Substitutions in an antibody Fv modelled against an archaeal PRC-barrel protein

The surface covered by the antibody ran across a strand edge, the neighbouring loop and short helical segments of a PRC-barrel domain-containing protein from Candidatus Woesearchaeota. All structures and outcomes were computed, and no effect was measured in the laboratory. Residues were numbered sequentially along each chain.

Target sequence: MKNISETYDMKVFTDQGAYFGDVNEAMVTATKVTGWRIKATRGSYLTRVIQNAKGVIVPHQLVQSIGDIMIINKAAVPSTREDDGQEQVDMTEHPSED

Starting design: VH: QVQLVQSGAEVKKPGSSVKVSCKASGYTFTSYYMNWVRQAPGQGLEWIGQINPSNGKTNYNAKFQGRVTITVDKSTTTAYMELSSLRSEDTAVYFCAGEAKGIQGEEVPYWGQGTTVTVSS VL: DIQMTQSPSSLSASVGDRVTITCKASQDILPFLAWYQQKPGKAPKFLIYYADFRAWGVPDRFSGSGSGTDFTLTISSLQPEDFATYFCQQLRYYPHTFGQGTKLEIK

Computed backbone of the complex, before any changes:
Amino acid sequence: MKNISETYDMKVFTDQGAYFGDVNEAMVTATKVTGWRIKATRGSYLTRVIQNAKGVIVPHQLVQSIGDIMIINKAAVPSTREDDGQEQVDMTEHPSED
Amino acid sequence: QVQLVQSGAEVKKPGSSVKVSCKASGYTFTSYYMNWVRQAPGQGLEWIGQINPSNGKTNYNAKFQGRVTITVDKSTTTAYMELSSLRSEDTAVYFCAGEAKGIQGEEVPYWGQGTTVTVSS
Amino acid sequence: DIQMTQSPSSLSASVGDRVTITCKASQDILPFLAWYQQKPGKAPKFLIYYADFRAWGVPDRFSGSGSGTDFTLTISSLQPEDFATYFCQQLRYYPHTFGQGTKLEIK
Repeated sequence: MKNISETYDMKVFTDQGAYFGDVNEAMVTATKVTGWRIKATRGSYLTRVIQNAKGVIVPHQLVQSIGDIMIINKAAVPSTREDDGQEQVDMTEHPSED
Repeated sequence: QVQLVQSGAEVKKPGSSVKVSCKASGYTFTSYYMNWVRQAPGQGLEWIGQINPSNGKTNYNAKFQGRVTITVDKSTTTAYMELSSLRSEDTAVYFCAGEAKGIQGEEVPYWGQGTTVTVSS
Repeated sequence: DIQMTQSPSSLSASVGDRVTITCKASQDILPFLAWYQQKPGKAPKFLIYYADFRAWGVPDRFSGSGSGTDFTLTISSLQPEDFATYFCQQLRYYPHTFGQGTKLEIK
């Protein structure tokens, strides 16, 4: 069990071991955590995907484990605009898996 | 203000082609997929395909493969959908719709106003 | 292709009622489901993404739930402006198929 405060800046990896980004914030309702905002960090996949300050939302349903690191289902990984020519990591495009 | 503005209504004969345009403004064009969706009179929504404006990669519904071509012009931030070999069952309203590549929580997926295409003999 | 089946096909309800619409996928789509509202003569309006996140500006009375194959849209207190047809769409696998729609009529 982790307190939410223990998740800030936690490293996030896919279930294939790829470094995705770091936890920026938990998103909550009155009754539950619904999702996680993951920020782009140096060396992370998200640095190649997004150019914004806020990061991307991963729904809590796609978080597989929270320990010293967070593991997410690879299906949560969005595509990049550079996926076709420069991608070295075997990540699937969201919204489609084929 | 985000807008997707589509070209006007078309009346076509069977066997011809139609090309519908979708001019995007008010957002970063390459941060969104552009989808095309149609709706026949009194019917539900049918996904036609999408394009990644950054690299031109497309994914088509197999139902339309071989008859549909989706393109973009990044300099005018305009997407196009061309459907060939038209049949009466292609009569529908055709929509363009933006889809964020990574959801950040403030996106509103944007839809054009629709373009009516009528195919009649 | 993934089949998306909505229930009911149509529904009548009064202002203030709680309304539930369901959507069933023929395969596991994780939470990759969106809900749309469409009024006659208009483009669809985005309501819900990731099955249970409200889109920007959507009133709190709209909520979604579910994962895998079974999904629900709930309107907790129906308003007159909620008269519309509602569609679900799966976004996990190409083609991104829609449900057949649910027409909501206000008594």

Initially, heavy-chain Ile103 in CDR-H3 paired its backbone with target Ile57, and heavy-chain Glu106 formed a salt bridge with target Lys54. Light-chain CDR-L1 and CDR-L2 covered the patch around target Pro59 and Leu62. Each mutant was compared with the working design, the best obtained up to that point.

1. Light-chain Phe32→Leu replaced a CDR-L1 ring resting on target Leu62 and Ala75. The mutant ranked better and became the working design. Leucine kept only the Ala75 contact, but the pose shifted: heavy-chain Gln104 and light-chain Ser67 gained hydrogen bonds to the target, while heavy-chain Tyr33 lost one. The smaller side chain may have allowed a more favorable seating.

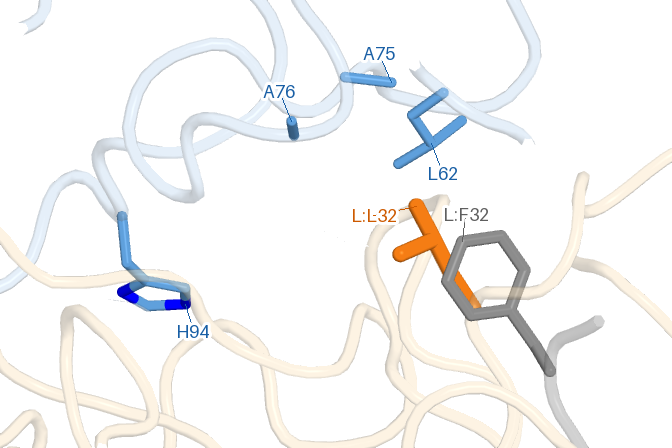
Light-chain Phe32→Leu near target Leu62 and Ala75, with the old side chain gray, the new one orange and target residues blue. The close-ups each come from a single predicted structure, whose polar contacts are dashed; a bond that most other predictions lack is treated as absent in the text.

2. Heavy-chain Lys101→Leu and Gly102→Phe altered CDR-H3, where lysine lay against target Ile50 and glycine grazed Ile50 and Val56. Predicted binding was far worse. Phenylalanine reached a hydrophobic cluster around target Phe20 and Tyr45, but leucine made little contact and three hydrogen bonds to the target disappeared. Those losses may have outweighed the added packing.

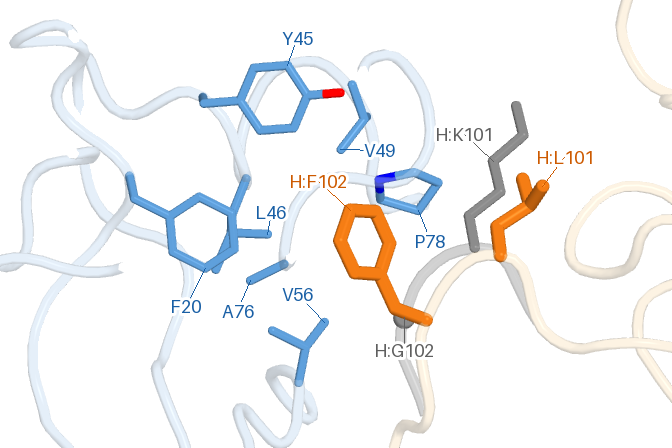
Heavy-chain Lys101→Leu and Gly102→Phe with target Phe20, Tyr45, Leu46 and Val56.

3. Heavy-chain Ser54→Tyr enlarged a CDR-H2 residue that had no lasting target contact. This mutant ranked far worse. It could not be placed reliably on the target, leaving the cause unclear.

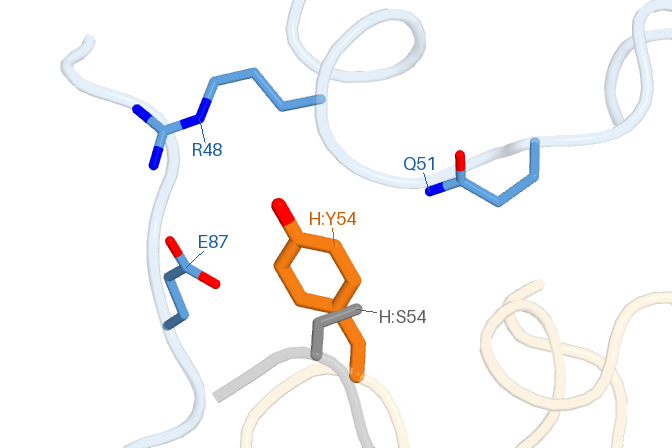
Heavy-chain Ser54→Tyr near target Arg48, Gln51 and Glu87.

4. Heavy-chain Gln104→Thr shortened a CDR-H3 residue that hydrogen-bonded to target Arg37 and Lys54 and lay against Gly55 and Val56. The ranking was essentially unchanged, and glutamine was retained. Threonine preserved only the bond from its backbone to Arg37, but heavy-chain Glu106 regained its salt bridge to target Lys54, perhaps compensating.

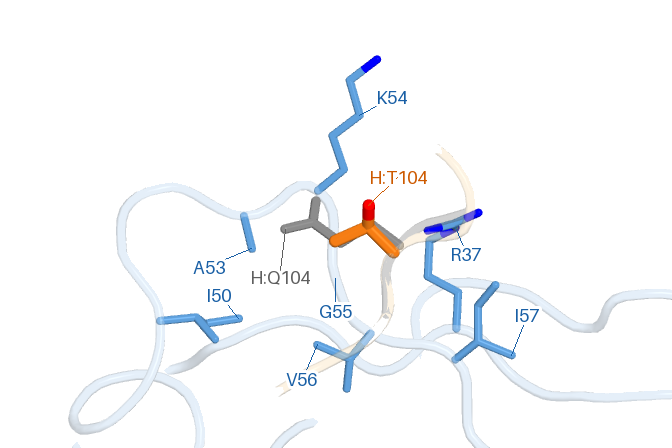
Heavy-chain Gln104→Thr beside target Arg37, Lys54, Gly55 and Val56.

5. Heavy-chain Lys57→Tyr was combined with light-chain Phe53→Ile. The CDR-H2 lysine brushed target Thr92 and Glu93, while the CDR-L2 phenylalanine covered target Met27, Thr34, Ile57 and Pro59. The pair was predicted to destabilize the complex severely. No dependable pose emerged; losing the broad ring was a plausible but unisolated cause.

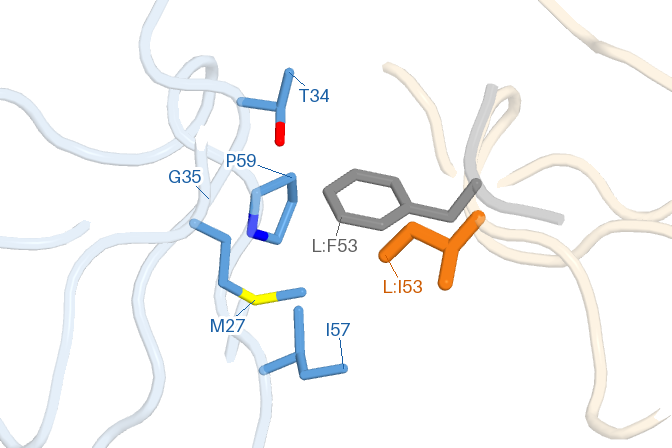
Light-chain Phe53→Ile, overlaid on the earlier pose, with target Met27, Thr34, Ile57 and Pro59.

6. Heavy-chain Ser31→Thr and Thr58→Tyr accompanied light-chain Asp52→Glu. Ser31 had skimmed target Ile50 and Gln51, Thr58 had no steady partner, and Asp52 had grazed target Gln61. The combination ranked worse. Tyrosine met target Gln88 and glutamate hydrogen-bonded to target Thr34, possibly too little to offset the loss of hydrogen bonds to the target backbone at Lys54 and Ile57.

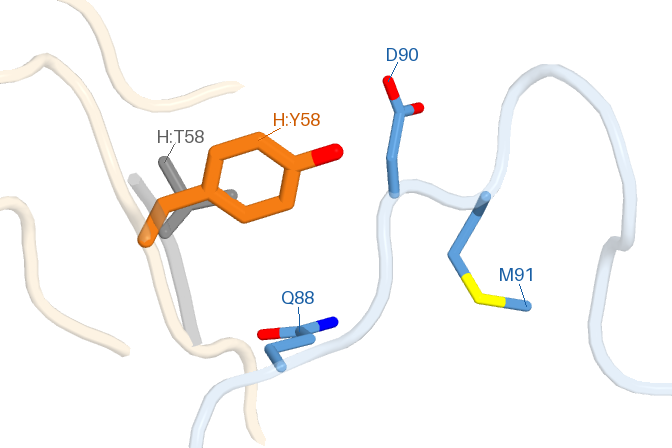
Heavy-chain Thr58→Tyr near target Gln88, Asp90 and Met91, with the old binder overlaid on the new pose.

7. Heavy-chain Glu99→His and Gln104→Phe were joined by the light-chain reversion Leu32→Phe. Glu99 had no regular contact, Gln104 engaged target Arg37 and Lys54 through Val56, and Leu32 touched target Ala75. The mutant was predicted to bind much worse. Its pose was uncertain, although the first mutant suggested that the reversion contributed.

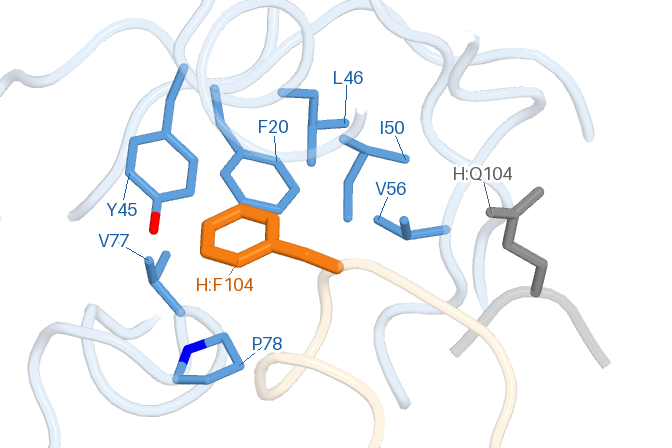
Heavy-chain Gln104→Phe, overlaid on the earlier pose, with target Phe20, Tyr45, Ile50 and Val56.

8. Light-chain Leu30→Val and Phe53→Leu reduced two side chains, the first resting on target Leu62 and the second on the patch around target Ile57 and Pro59. The ranking fell sharply. No reliable complex was modelled, perhaps because both hydrophobic contacts were trimmed at once.

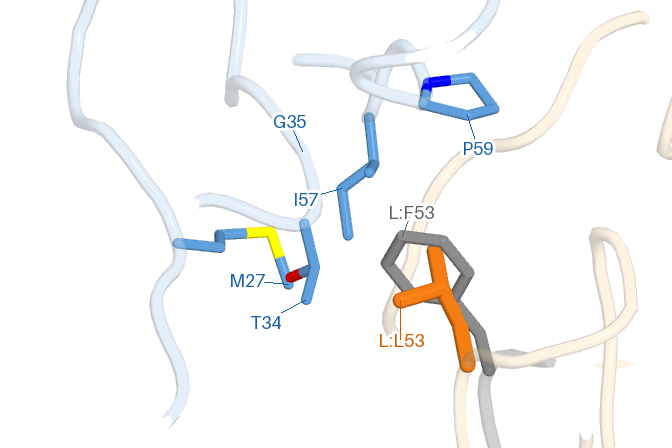
Light-chain Phe53→Leu with target Met27, Thr34, Ile57 and Pro59.

9. Heavy-chain Ile103→Tyr changed the residue paired with the backbone of target Ile57, while light-chain Asp52→Glu lengthened the acid grazing target Gln61. Together they were predicted to stabilize the complex, and both entered the working design. The backbone pairing survived, Glu52 formed a salt bridge with target Lys32, and heavy-chain Glu106 regained target Lys54, although light-chain Tyr50 left target Ile57. Charge pairing may have helped, but neither substitution was tested alone.

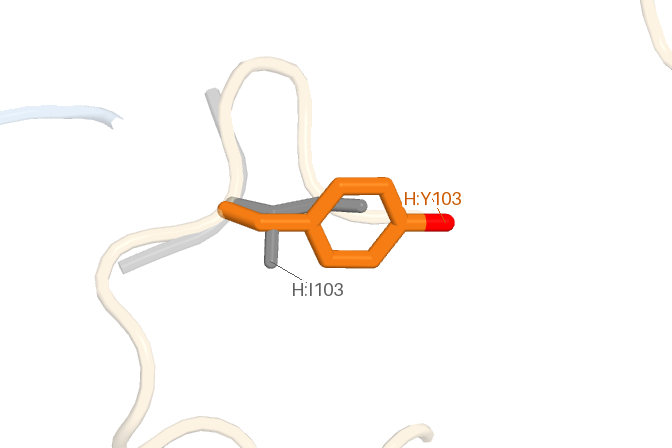
Heavy-chain Ile103→Tyr, with no target residue close enough to be drawn.

10. Heavy-chain Ser54→Tyr was repeated in this background, where serine still lacked a steady partner. It ranked far worse. Tyrosine found no partner either, and the shifted pose lost the pairing of heavy-chain Tyr103 with target Ile57, suggesting an indirect disturbance.

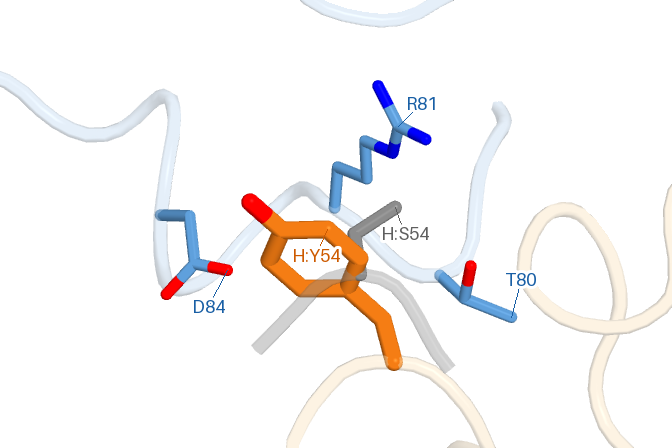
Heavy-chain Ser54→Tyr near target Thr80, Arg81 and Asp84.

11. Heavy-chain Lys57→Phe and Asn59→Leu replaced two polar CDR-H2 residues, neither in sustained contact with the target. The substitutions were predicted to destabilize the complex greatly. Without a trustworthy pose, the contacts offered no explanation.

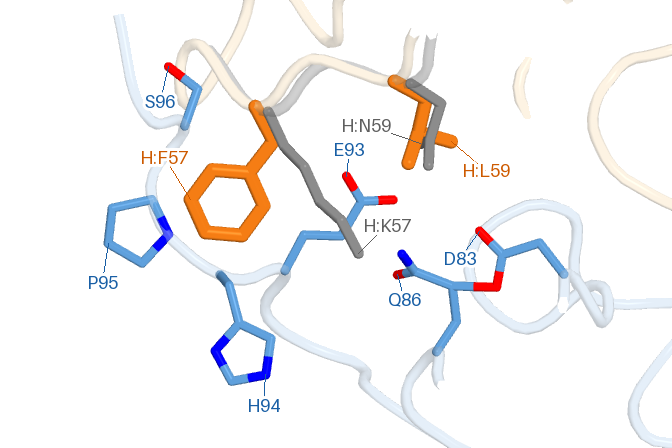
Heavy-chain Lys57→Phe and Asn59→Leu, overlaid on the earlier pose, near target Asp83, Gln86 and Glu93.

12. Heavy-chain Asn52→Asp, Ser54→Tyr and Lys101→Leu were introduced together. Only the lysine had touched the target, lightly, at Val49, Ile50 and Pro78. This mutant was predicted to bind worse. Leucine settled on target Ala53 and Val56, and CDR-L3 gained contacts, but heavy-chain Glu106 lost its salt bridge. Tyr54, already unfavorable alone, may have contributed.

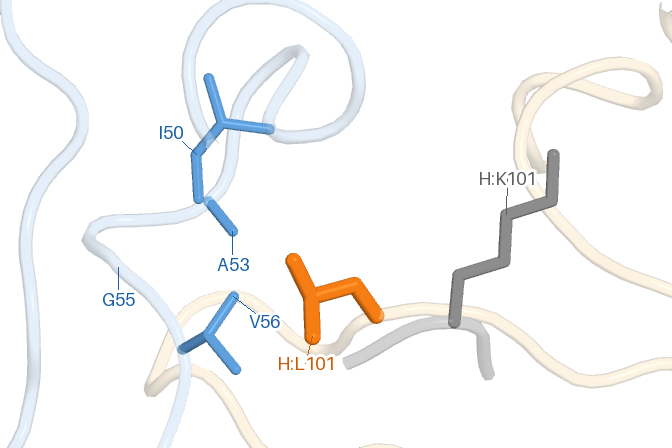
Heavy-chain Lys101→Leu near target Ile50, Ala53 and Val56, with the old binder overlaid on the new pose.

13. Light-chain Leu30→Phe enlarged the side chain resting on target Leu62. The design ranked worse. The ring additionally reached target Asn73 and Ala75, but the pose moved and heavy-chain Gln104 left target Val56, so the local gain may have cost fit elsewhere.

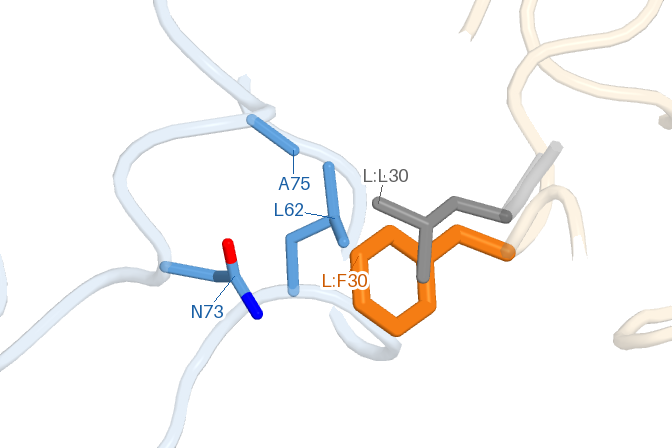
Light-chain Leu30→Phe with target Leu62, Asn73 and Ala75.

14. Heavy-chain Gly102→Phe, Gln104→Thr and Val108→Pro all lay in CDR-H3. Glycine had grazed target Ile50 and Val56, glutamine had engaged target Arg37 and Ala53 through Val56, and valine had no stable contact. The mutant was predicted to bind better and became the working design. Phenylalanine nestled among target Phe20, Tyr45, Leu46, Val49, Val56 and Pro78, while threonine kept the Arg37 bond. Heavy-chain Tyr33 gained a hydrogen bond to target Glu82, and heavy-chain Lys57 a salt bridge to target Asp83. Proline made no steady contact but could have stiffened the loop. Since Phe102 reached the same cluster in the second mutant, its value apparently depended on the surrounding residues.

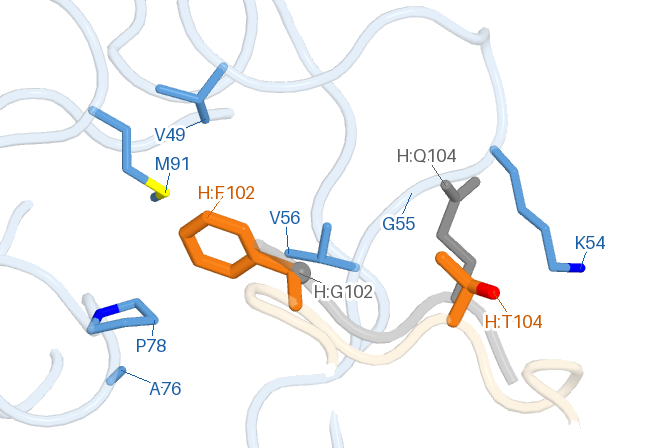
Heavy-chain Gly102→Phe and Gln104→Thr with target Val49, Lys54, Val56 and Pro78.

15. Light-chain Phe53→Trp enlarged the ring lying on target Thr34, Ile57 and Pro59. Binding was predicted to be worse. Tryptophan kept those contacts, touched target Gly35 and hydrogen-bonded to Thr34, so the contacts did not explain the decline.

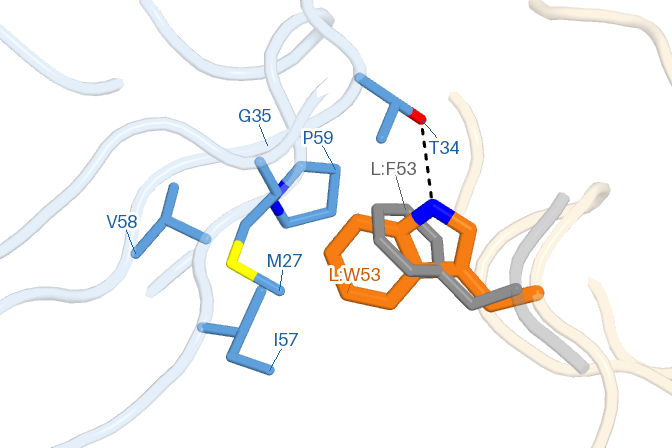
Light-chain Phe53→Trp with target Thr34, Gly35, Ile57 and Pro59.

16. Heavy-chain Gly105→Trp added a large side chain where CDR-H3 just brushed target Ile57. It was predicted to destabilize the complex. Tryptophan lay against target Arg37 and Gly55, but the flanking heavy-chain Thr104 and Glu106 lost their bonds to target Arg37 and Lys54, probably through crowding.

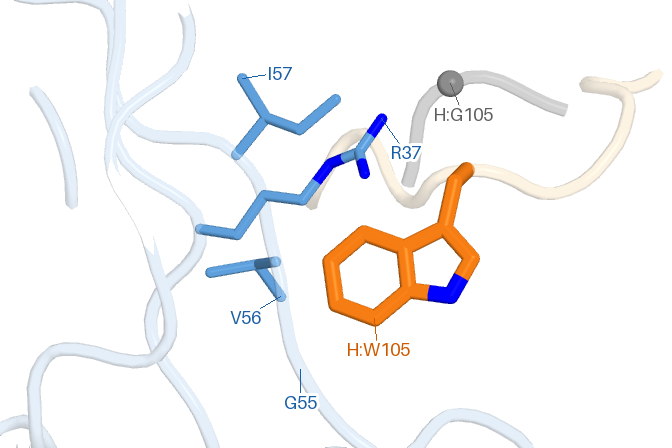
Heavy-chain Gly105→Trp beside target Arg37, Gly55 and Ile57.

17. Heavy-chain Tyr33→Gly removed the CDR-H1 ring contacting target Pro78 and Glu82, and heavy-chain Thr104→Arg replaced the residue bonded to target Arg37. The mutant ranked far worse. Glycine held no contact, arginine only skimmed the target, heavy-chain Lys57 lost its salt bridge, and heavy-chain Phe102 left target Phe20 and Tyr45. Both the missing ring and a positive charge near target Arg37 and Lys54 could have contributed.

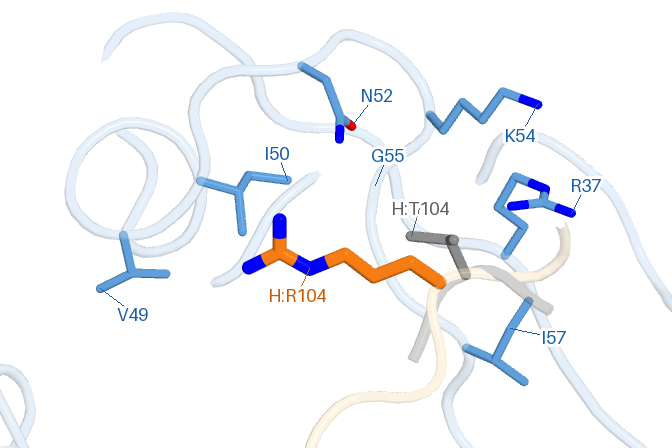
Heavy-chain Thr104→Arg near target Arg37, Asn52 and Lys54.

The fourteenth mutant was the best overall, ranking far better than the starting design, with a confidently predicted interface. It carried heavy-chain Phe102, Tyr103, Thr104 and Pro108, and light-chain Leu32 and Glu52.

Final design: VH: QVQLVQSGAEVKKPGSSVKVSCKASGYTFTSYYMNWVRQAPGQGLEWIGQINPSNGKTNYNAKFQGRVTITVDKSTTTAYMELSSLRSEDTAVYFCAGEAKFYTGEEPPYWGQGTTVTVSS VL: DIQMTQSPSSLSASVGDRVTITCKASQDILPLLAWYQQKPGKAPKFLIYYAEFRAWGVPDRFSGSGSGTDFTLTISSLQPEDFATYFCQQLRYYPHTFGQGTKLEIK

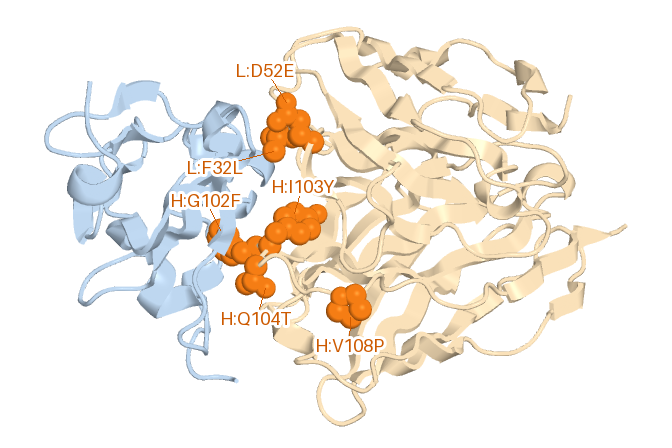
The final complex, with the target pale blue, the binder pale orange and side chains differing from the start as orange spheres.

On the heavy chain, the predictions favored a CDR-H3 held by backbone bonds from positions 103 and 104 to target Ile57 and Arg37, with glycine at 105 and an acid at 106 facing target Lys54. Phe102 suited the hydrophobic cluster around target Tyr45 when accompanied by Tyr103, Thr104 and Pro108. Tyr33 and Lys57 supplied polar partners for target Glu82 and Asp83.

On the light chain, they favored leucine at 30 and 32, and phenylalanine at 53 over target Ile57 and Pro59. The best design also placed Glu52 opposite target Lys32, although that substitution was never isolated.

The predictions disfavored larger rings at light-chain 30, 32 and 53, tyrosine at heavy-chain 54 and tryptophan at heavy-chain 105. Combinations containing heavy-chain Leu101, an aromatic at heavy-chain 57 or an aliphatic residue at light-chain 53 also ranked worse. Added packing was generally not rewarded when it displaced the polar bonds holding CDR-H3 to the target.